# Fitting a minibinder to maltose O-acetyltransferase

A lone tryptophan sits on a strand near the end of the target chain, with hydrophobic side chains close by and a run of charged residues just after it. The target is maltose O-acetyltransferase from Eubacteriales, possibly just one domain of it, and the binder is a 69-residue miniprotein.

Target sequence: MVHFDAKIGNNCRILPNVMIGSKFANGIPDAEPPVIGDNIFIGTSAVVIGRIHIGNNVIIGANSVVTRDVPENSIAVGSPAKIWKRKDI

Starting binder: MEIKFKGKNSIIVKLTDKENYEKEKQEGAERAKKIAEEEDMLYPDIFNPKNDPYEFEVLVQRKEDLEPI

A model of the two together, with the target as the first chain:
Amino acid sequence: MVHFDAKIGNNCRILPNVMIGSKFANGIPDAEPPVIGDNIFIGTSAVVIGRIHIGNNVIIGANSVVTRDVPENSIAVGSPAKIWKRKDI
Amino acid sequence: MEIKFKGKNSIIVKLTDKENYEKEKQEGAERAKKIAEEEDMLYPDIFNPKNDPYEFEVLVQRKEDLEPI
């Protein structure tokens, strides 16, 4: 389920059962959804939540929970996600 | 079944046994996962790149090519 206000770049592959959306605190919505760049892959059932930026050329692994910024050319895997920089892609 | 690398970051599994499709599919995914583990790779997901039920792709990423942030 992808939040209607999320910004997602070009050439992205988003696999089934992915959630992209704003974070709620005490039932009150945080105003800003994620901003997601170009050439990304978001694996099955991954969760990308919060006022965060996902850079270009990022891979988010299946069942991963991403709640902080992910720089360009990186891979984010796990719940909560650990982030690695991809060397010269 | 046929299993091969596609470049550095993908393992392609082609299924060839139409009579035992579900068994071969499950076995192919497990063999690709085992290859990734033996090669010390992350395998973020599996998907069908060409909407072909007899071919799927396993994304892999060598840990030696990664730097923790």

All structures and binding changes here are computed predictions, unconfirmed by experiment. Each variant is built from, and compared with, the best design so far, called the incumbent.

## The tryptophan and the binder's tail

K63Y changes a loop lysine in the starting binder, which has no reliable pose from which to read contacts. The variant is predicted to bind better and becomes the incumbent. Y63 rests against target W84, suggesting that an aromatic partner for the tryptophan helps settle the binder.

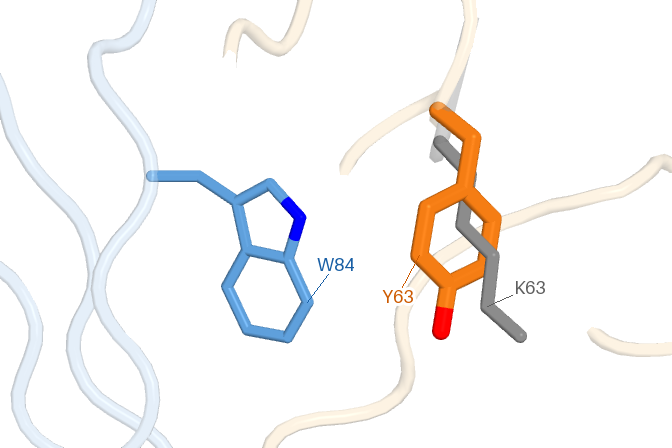
K63Y beside target W84, with the old side chain gray, the new one orange and target residues blue. These views use one predicted model apiece and draw its polar contacts as dashes; the text goes by what most predictions agree on, which may be fewer bonds.

E67W+P68W alters the binder's last strand, where E67 pairs its backbone with target K85 and touches K87, while P68 lies against W84. The modelled interaction gets much weaker, and the edits are dropped. No dependable pose remains, perhaps because the bulky rings disturb the strand pairing.

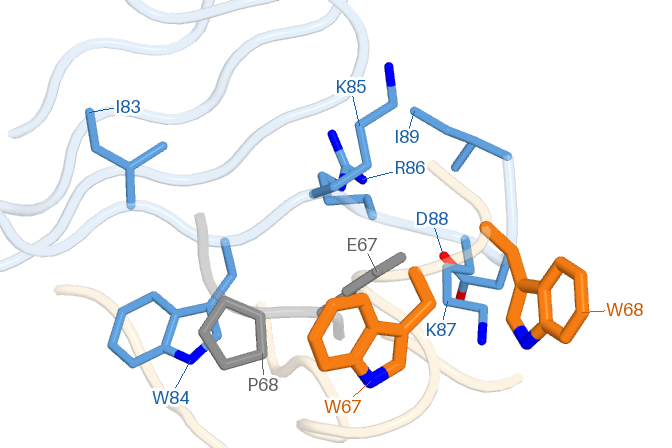
E67W+P68W overlaid on the earlier pose, with target residues I83 through I89.

L59K+L66G replaces two binder strand leucines: L59 touches target F41, and L66 sits among target I75, W84 and R86. The pair is computed to be highly unfavorable. The binder loses its defined placement, plausibly for lack of hydrophobic packing, though neither edit can be blamed alone.

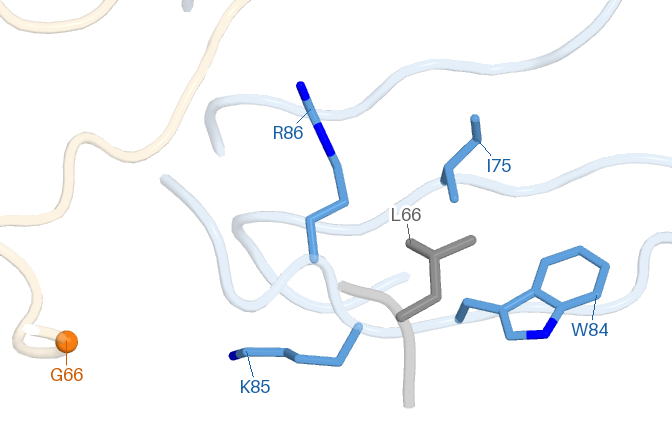
L66G overlaid on the earlier pose, with target I75, W84, K85 and R86.

## Along the strands, from R13 to I83

F47Y+N48W+E67I spans two binder strands. F47 grazes target L15, N48 hydrogen-bonds to target R13 and touches F41, and E67 pairs with target K85. Predicted binding is about the same, so the incumbent stays. Y47 still grazes L15 and W48 still meets F41, but the R13 bond goes, as does one from binder Q61 to target R86. I67 keeps the backbone pairing, which appears not to require glutamate.

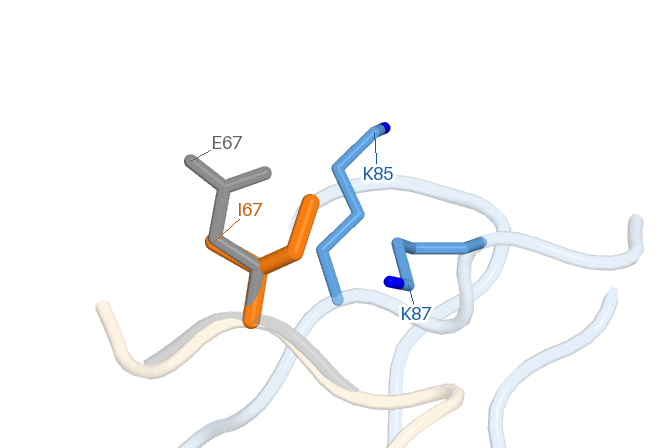
E67I with target K85 and K87.

P49D replaces a binder loop proline that only brushes target R13. The edit is predicted to be tolerated, without a gain, and is not kept. D49 finds no lasting partner, consistent with a peripheral position.

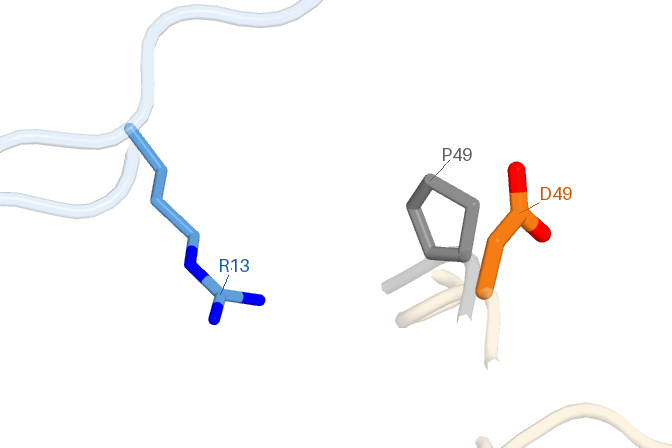
P49D with target R13.

In L42F+I69L, the binder's strand residue L42 starts against target I75, V77 and W84. Its terminal I69 touches target P71, I83, W84 and K85, and bonds to the backbone of I83. The variant is predicted to bind worse and is set aside. Its pose is uncertain; altered shape at either position could be responsible.

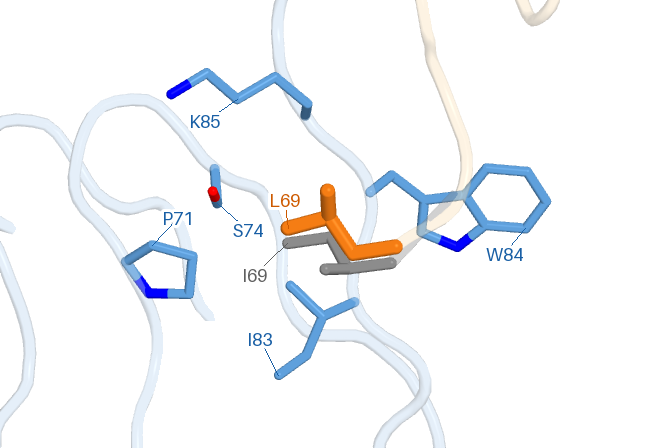
I69L with target P71, S74, I83, W84 and K85.

I69V alone shortens that same terminal residue beside target P71 and I83. The modelled interaction is essentially unchanged, and I69 stays. Valine preserves all its contacts, so the extra carbon seems dispensable.

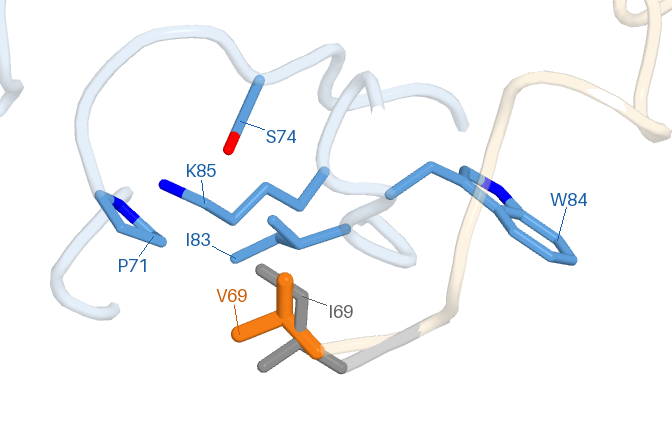
I69V with target P71, S74, I83, W84 and K85.

L42P+N48Q+L59N changes the binder's contact with target I75, V77 and W84, its hydrogen bond to R13, and its packing against F41. The combination is predicted to be severely damaging, and no clear pose emerges. Proline may distort the strand and asparagine offers less hydrophobic surface than leucine, but the effects cannot be separated.

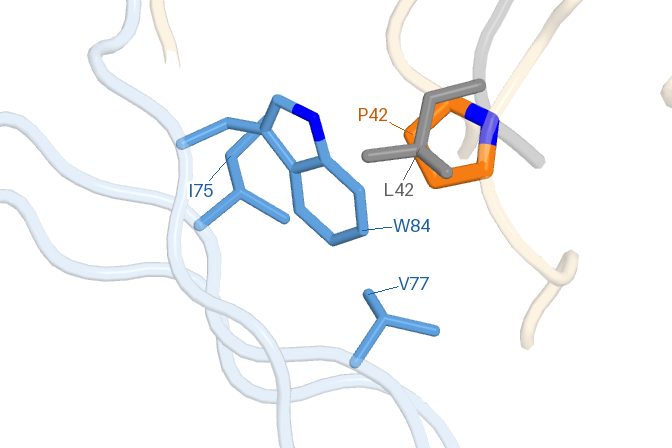
L42P with target I75, V77 and W84.

## The loops facing D88

N9H edits a binder loop residue that scarcely reaches target D88. The modelled interaction gets stronger, and H9 is carried forward. The histidine hydrogen-bonds to D88, probably because its ring places a donor within better reach of the carboxylate.

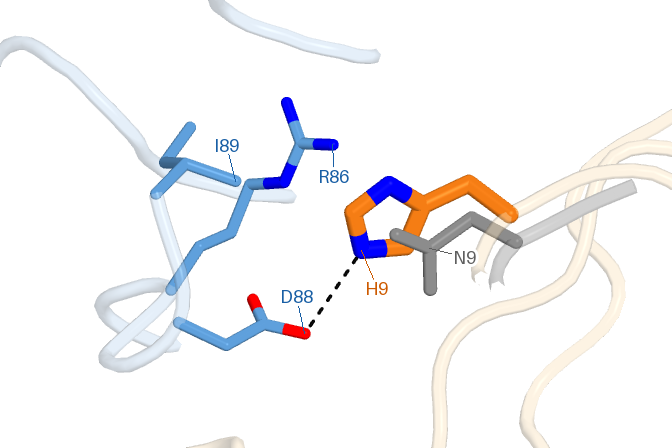
N9H with target R86, D88 and I89.

L59Q+D65A+P68K replaces the binder's L59, against target F41, and P68, against target W84. It also changes loop residue D65, which bonds to the backbone of target K87 and sits against the like-charged D88. This variant is predicted to bind far worse, with no trustworthy pose. Any relief of charge repulsion is apparently outweighed, perhaps by lost packing on the aromatic rings.

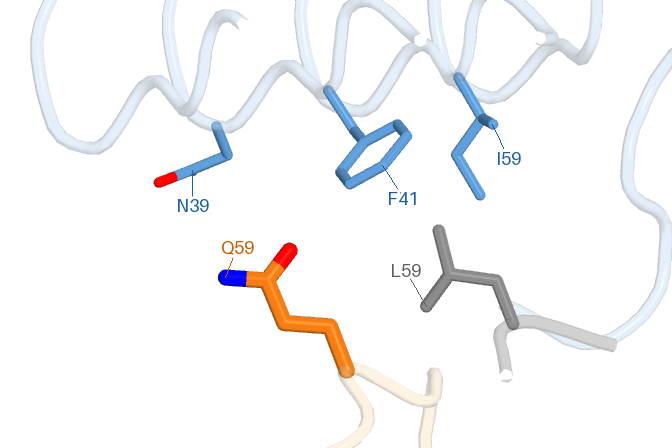
L59Q overlaid on the earlier pose, with target N39, F41 and I59.

## The hydrophobic face and its rim

L42Y+P44V edits the binder's third strand. L42 contacts target I75, V77 and W84, while P44 touches target I59 and I75 and shares a backbone hydrogen bond with A62. The pair is computed to be favorable and joins the incumbent.

Y42 retains I75 and V77, V44 meets target F41 and I59, and binder L59 also reaches target I59. Valine suits a strand better than proline does, which may contribute, although neither edit is tested alone. The predicted gain comes despite losing backbone bonds to target A62 and I83 and a salt bridge from binder K8 to target D88.

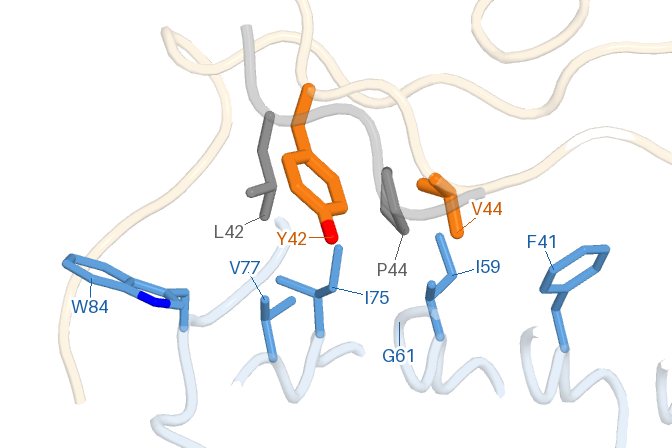
L42Y+P44V with target F41, I59, G61, I75, V77 and W84.

V44I+E67K enlarges the valine lying on target F41 and I59 and reverses the charge beside target K85 and K87. Predicted binding falls sharply, and the incumbent stands. The contacts hardly explain it: I44 adds target I75, K67 keeps its partners, and binder L59 loses target I59. Repulsion between lysines or crowding at position 44 is possible.

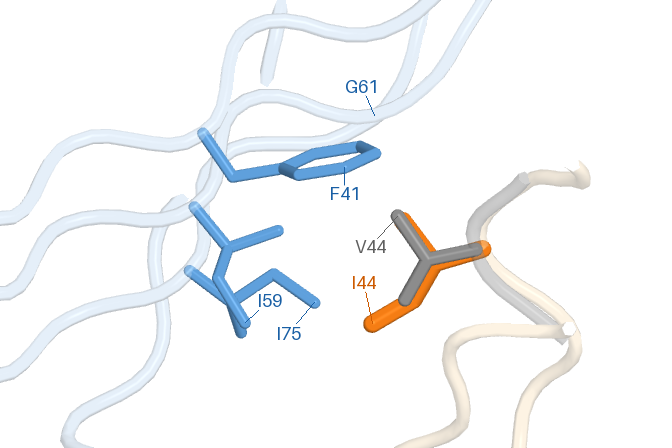
V44I with target F41, I59, G61 and I75.

Y42L+F47E+P49D starts from an incumbent in which Y42 touches target I75 and V77, F47 now lies against target R13, L15 and F41, and P49 skims R13. The set is predicted to be advantageous, and all three edits are kept.

E47 forms a salt bridge with R13 while touching L15, and L42 regains target W84. Binder V44 bonds to the backbone of target A62, and binder D45 settles against target G43 and T44, though binder Q61 loses hydrogen bonds to R86 and D88. The salt bridge is an appealing but unisolated explanation; D49 again has no stable contact.

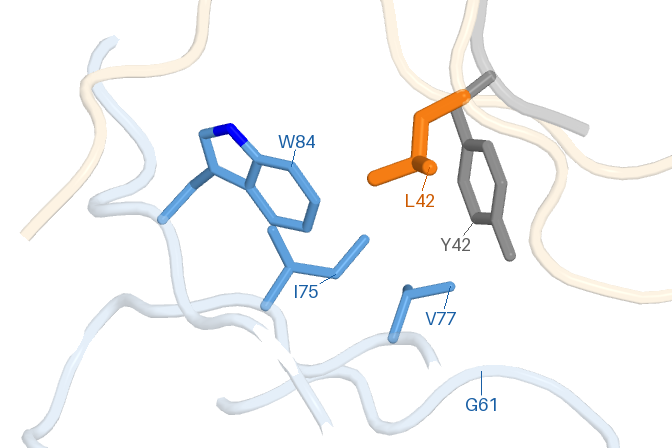
Y42L with target G61, I75, V77 and W84.

Q61F puts a ring in place of a binder strand glutamine resting on target I59 and I75. The modelled interaction becomes far weaker, so Q61 stays. F61 adds target R86, but elsewhere binder H9 loses its bond to D88, L42 loses I75, and V44 loses F41. The rigid ring may fit only by displacing other parts of the interface.

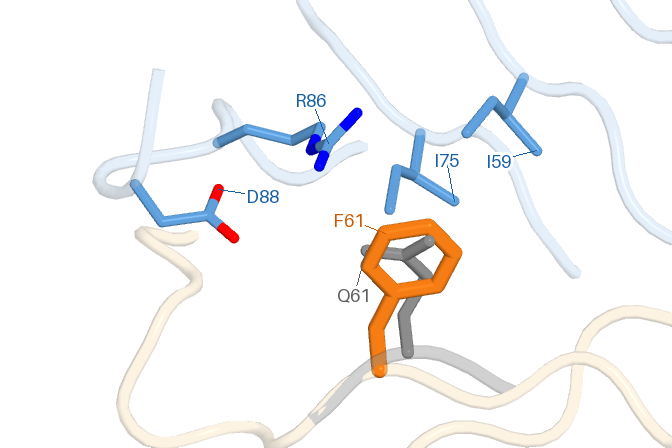
Q61F with target I59, I75, R86 and D88.

L42K introduces a charge where the binder's leucine meets target I75, V77 and W84. It is computed to be strongly unfavorable and is discarded. K42 loses I75, and binder E47 slips off target L15. This hydrophobic patch probably offers little compensation for taking a charged group out of water.

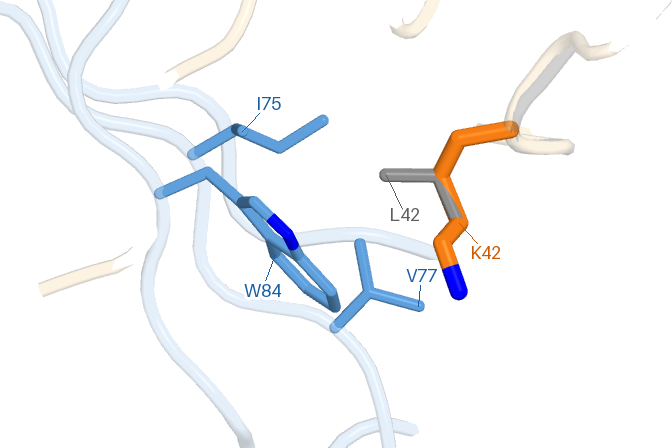
L42K with target I75, V77 and W84.

## The loop around T44

D45S shortens a binder strand residue that nestles against target F41, G43, T44 and A62, hydrogen-bonding to both the backbone and side chain of T44. The variant is predicted to bind much worse, leaving D45 in place. Serine keeps only the F41 contact and the bond to the T44 backbone. Aspartate's longer, forked side chain seems better able to engage the whole loop.

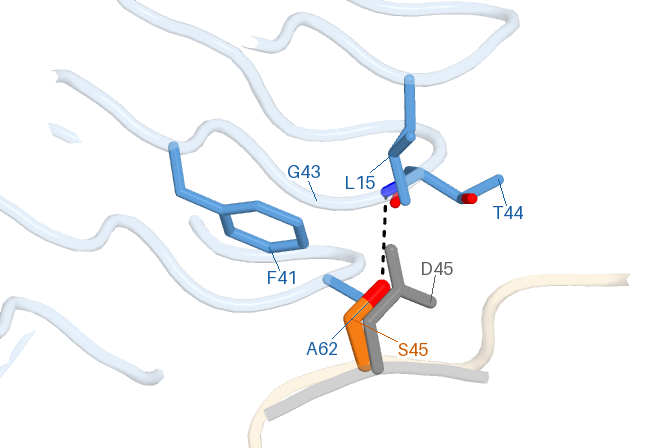
D45S with target L15, F41, G43, T44 and A62.

## The surface around W84

L66R swaps out the binder leucine tucked against target I75, W84 and R86. The modelled interaction weakens, and the edit is not retained. R66 has a backbone hydrogen bond to W84 but none of the old packing. Binder Q61 gains contact with R86, while H9 loses its D88 bond and D45 its packing on G43 and T44, suggesting that the binder shifts without this leucine.

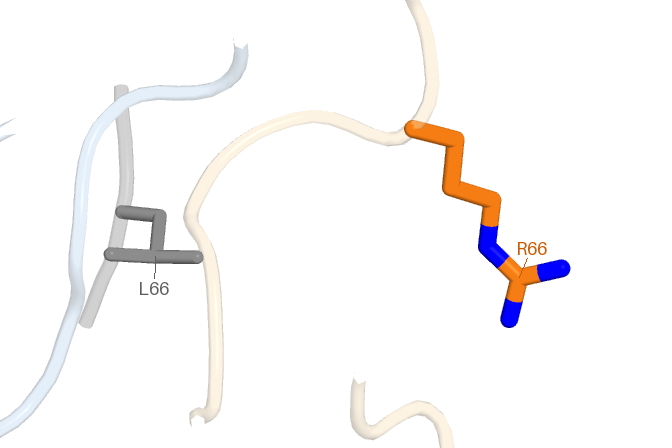
L66R, with the old binder overlaid on the new pose.

Y63I exchanges the binder's loop tyrosine, lying on target W84, for a branched aliphatic residue. The edit is predicted to be very damaging. I63 holds no persistent contact, and the binder's hold on target D88 and L15 also loosens in the model. Hydrophobicity alone seems insufficient here; the ring's reach and flat face probably matter.

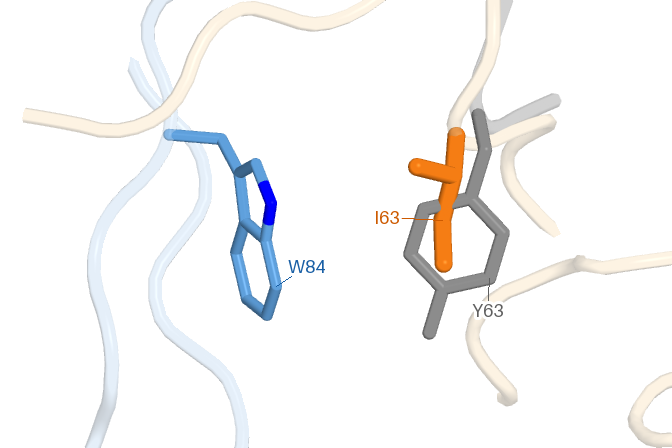
Y63I with target W84.

## The whole interface

The best design carries N9H+P44V+F47E+P49D+K63Y. It has a confidently modelled interface and is predicted to bind far better than the start.

Final binder: MEIKFKGKHSIIVKLTDKENYEKEKQEGAERAKKIAEEEDMLYVDIENDKNDPYEFEVLVQRYEDLEPI

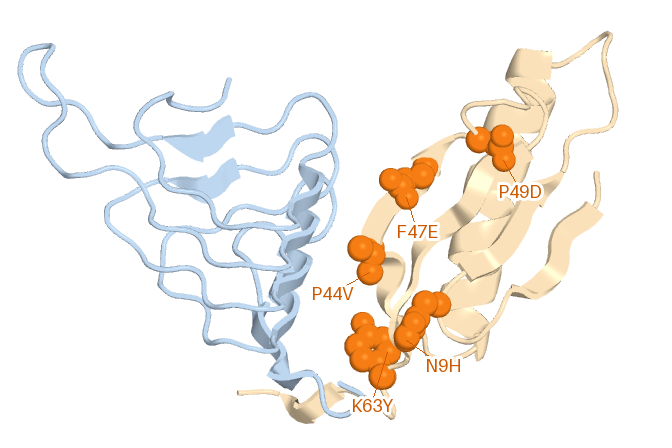
The final complex, with the target pale blue, the binder pale orange and side chains that differ from the start as orange spheres.

The predictions favor a binder that surrounds target W84 with an aromatic ring at position 63 and leucines at 42 and 66, while binder V44 and L59 cover target F41. Along the binder's tail, they favor backbone pairing from positions 65, 67 and 69 to target K87, K85 and I83, with isoleucine or valine at 69.

Around this core, they favor matched polar groups: histidine at 9 for target D88, aspartate at 45 for target T44 and, less certainly, glutamate at 47 for target R13. Position 49 appears to matter little.

They disfavor positive charge at binder positions 42 and 66, phenylalanine at 61, serine at 45 and isoleucine at 63. Polar replacements for L59, lysine or tryptophan at 67, and replacements for P68 also look risky, though that evidence comes only from combined edits.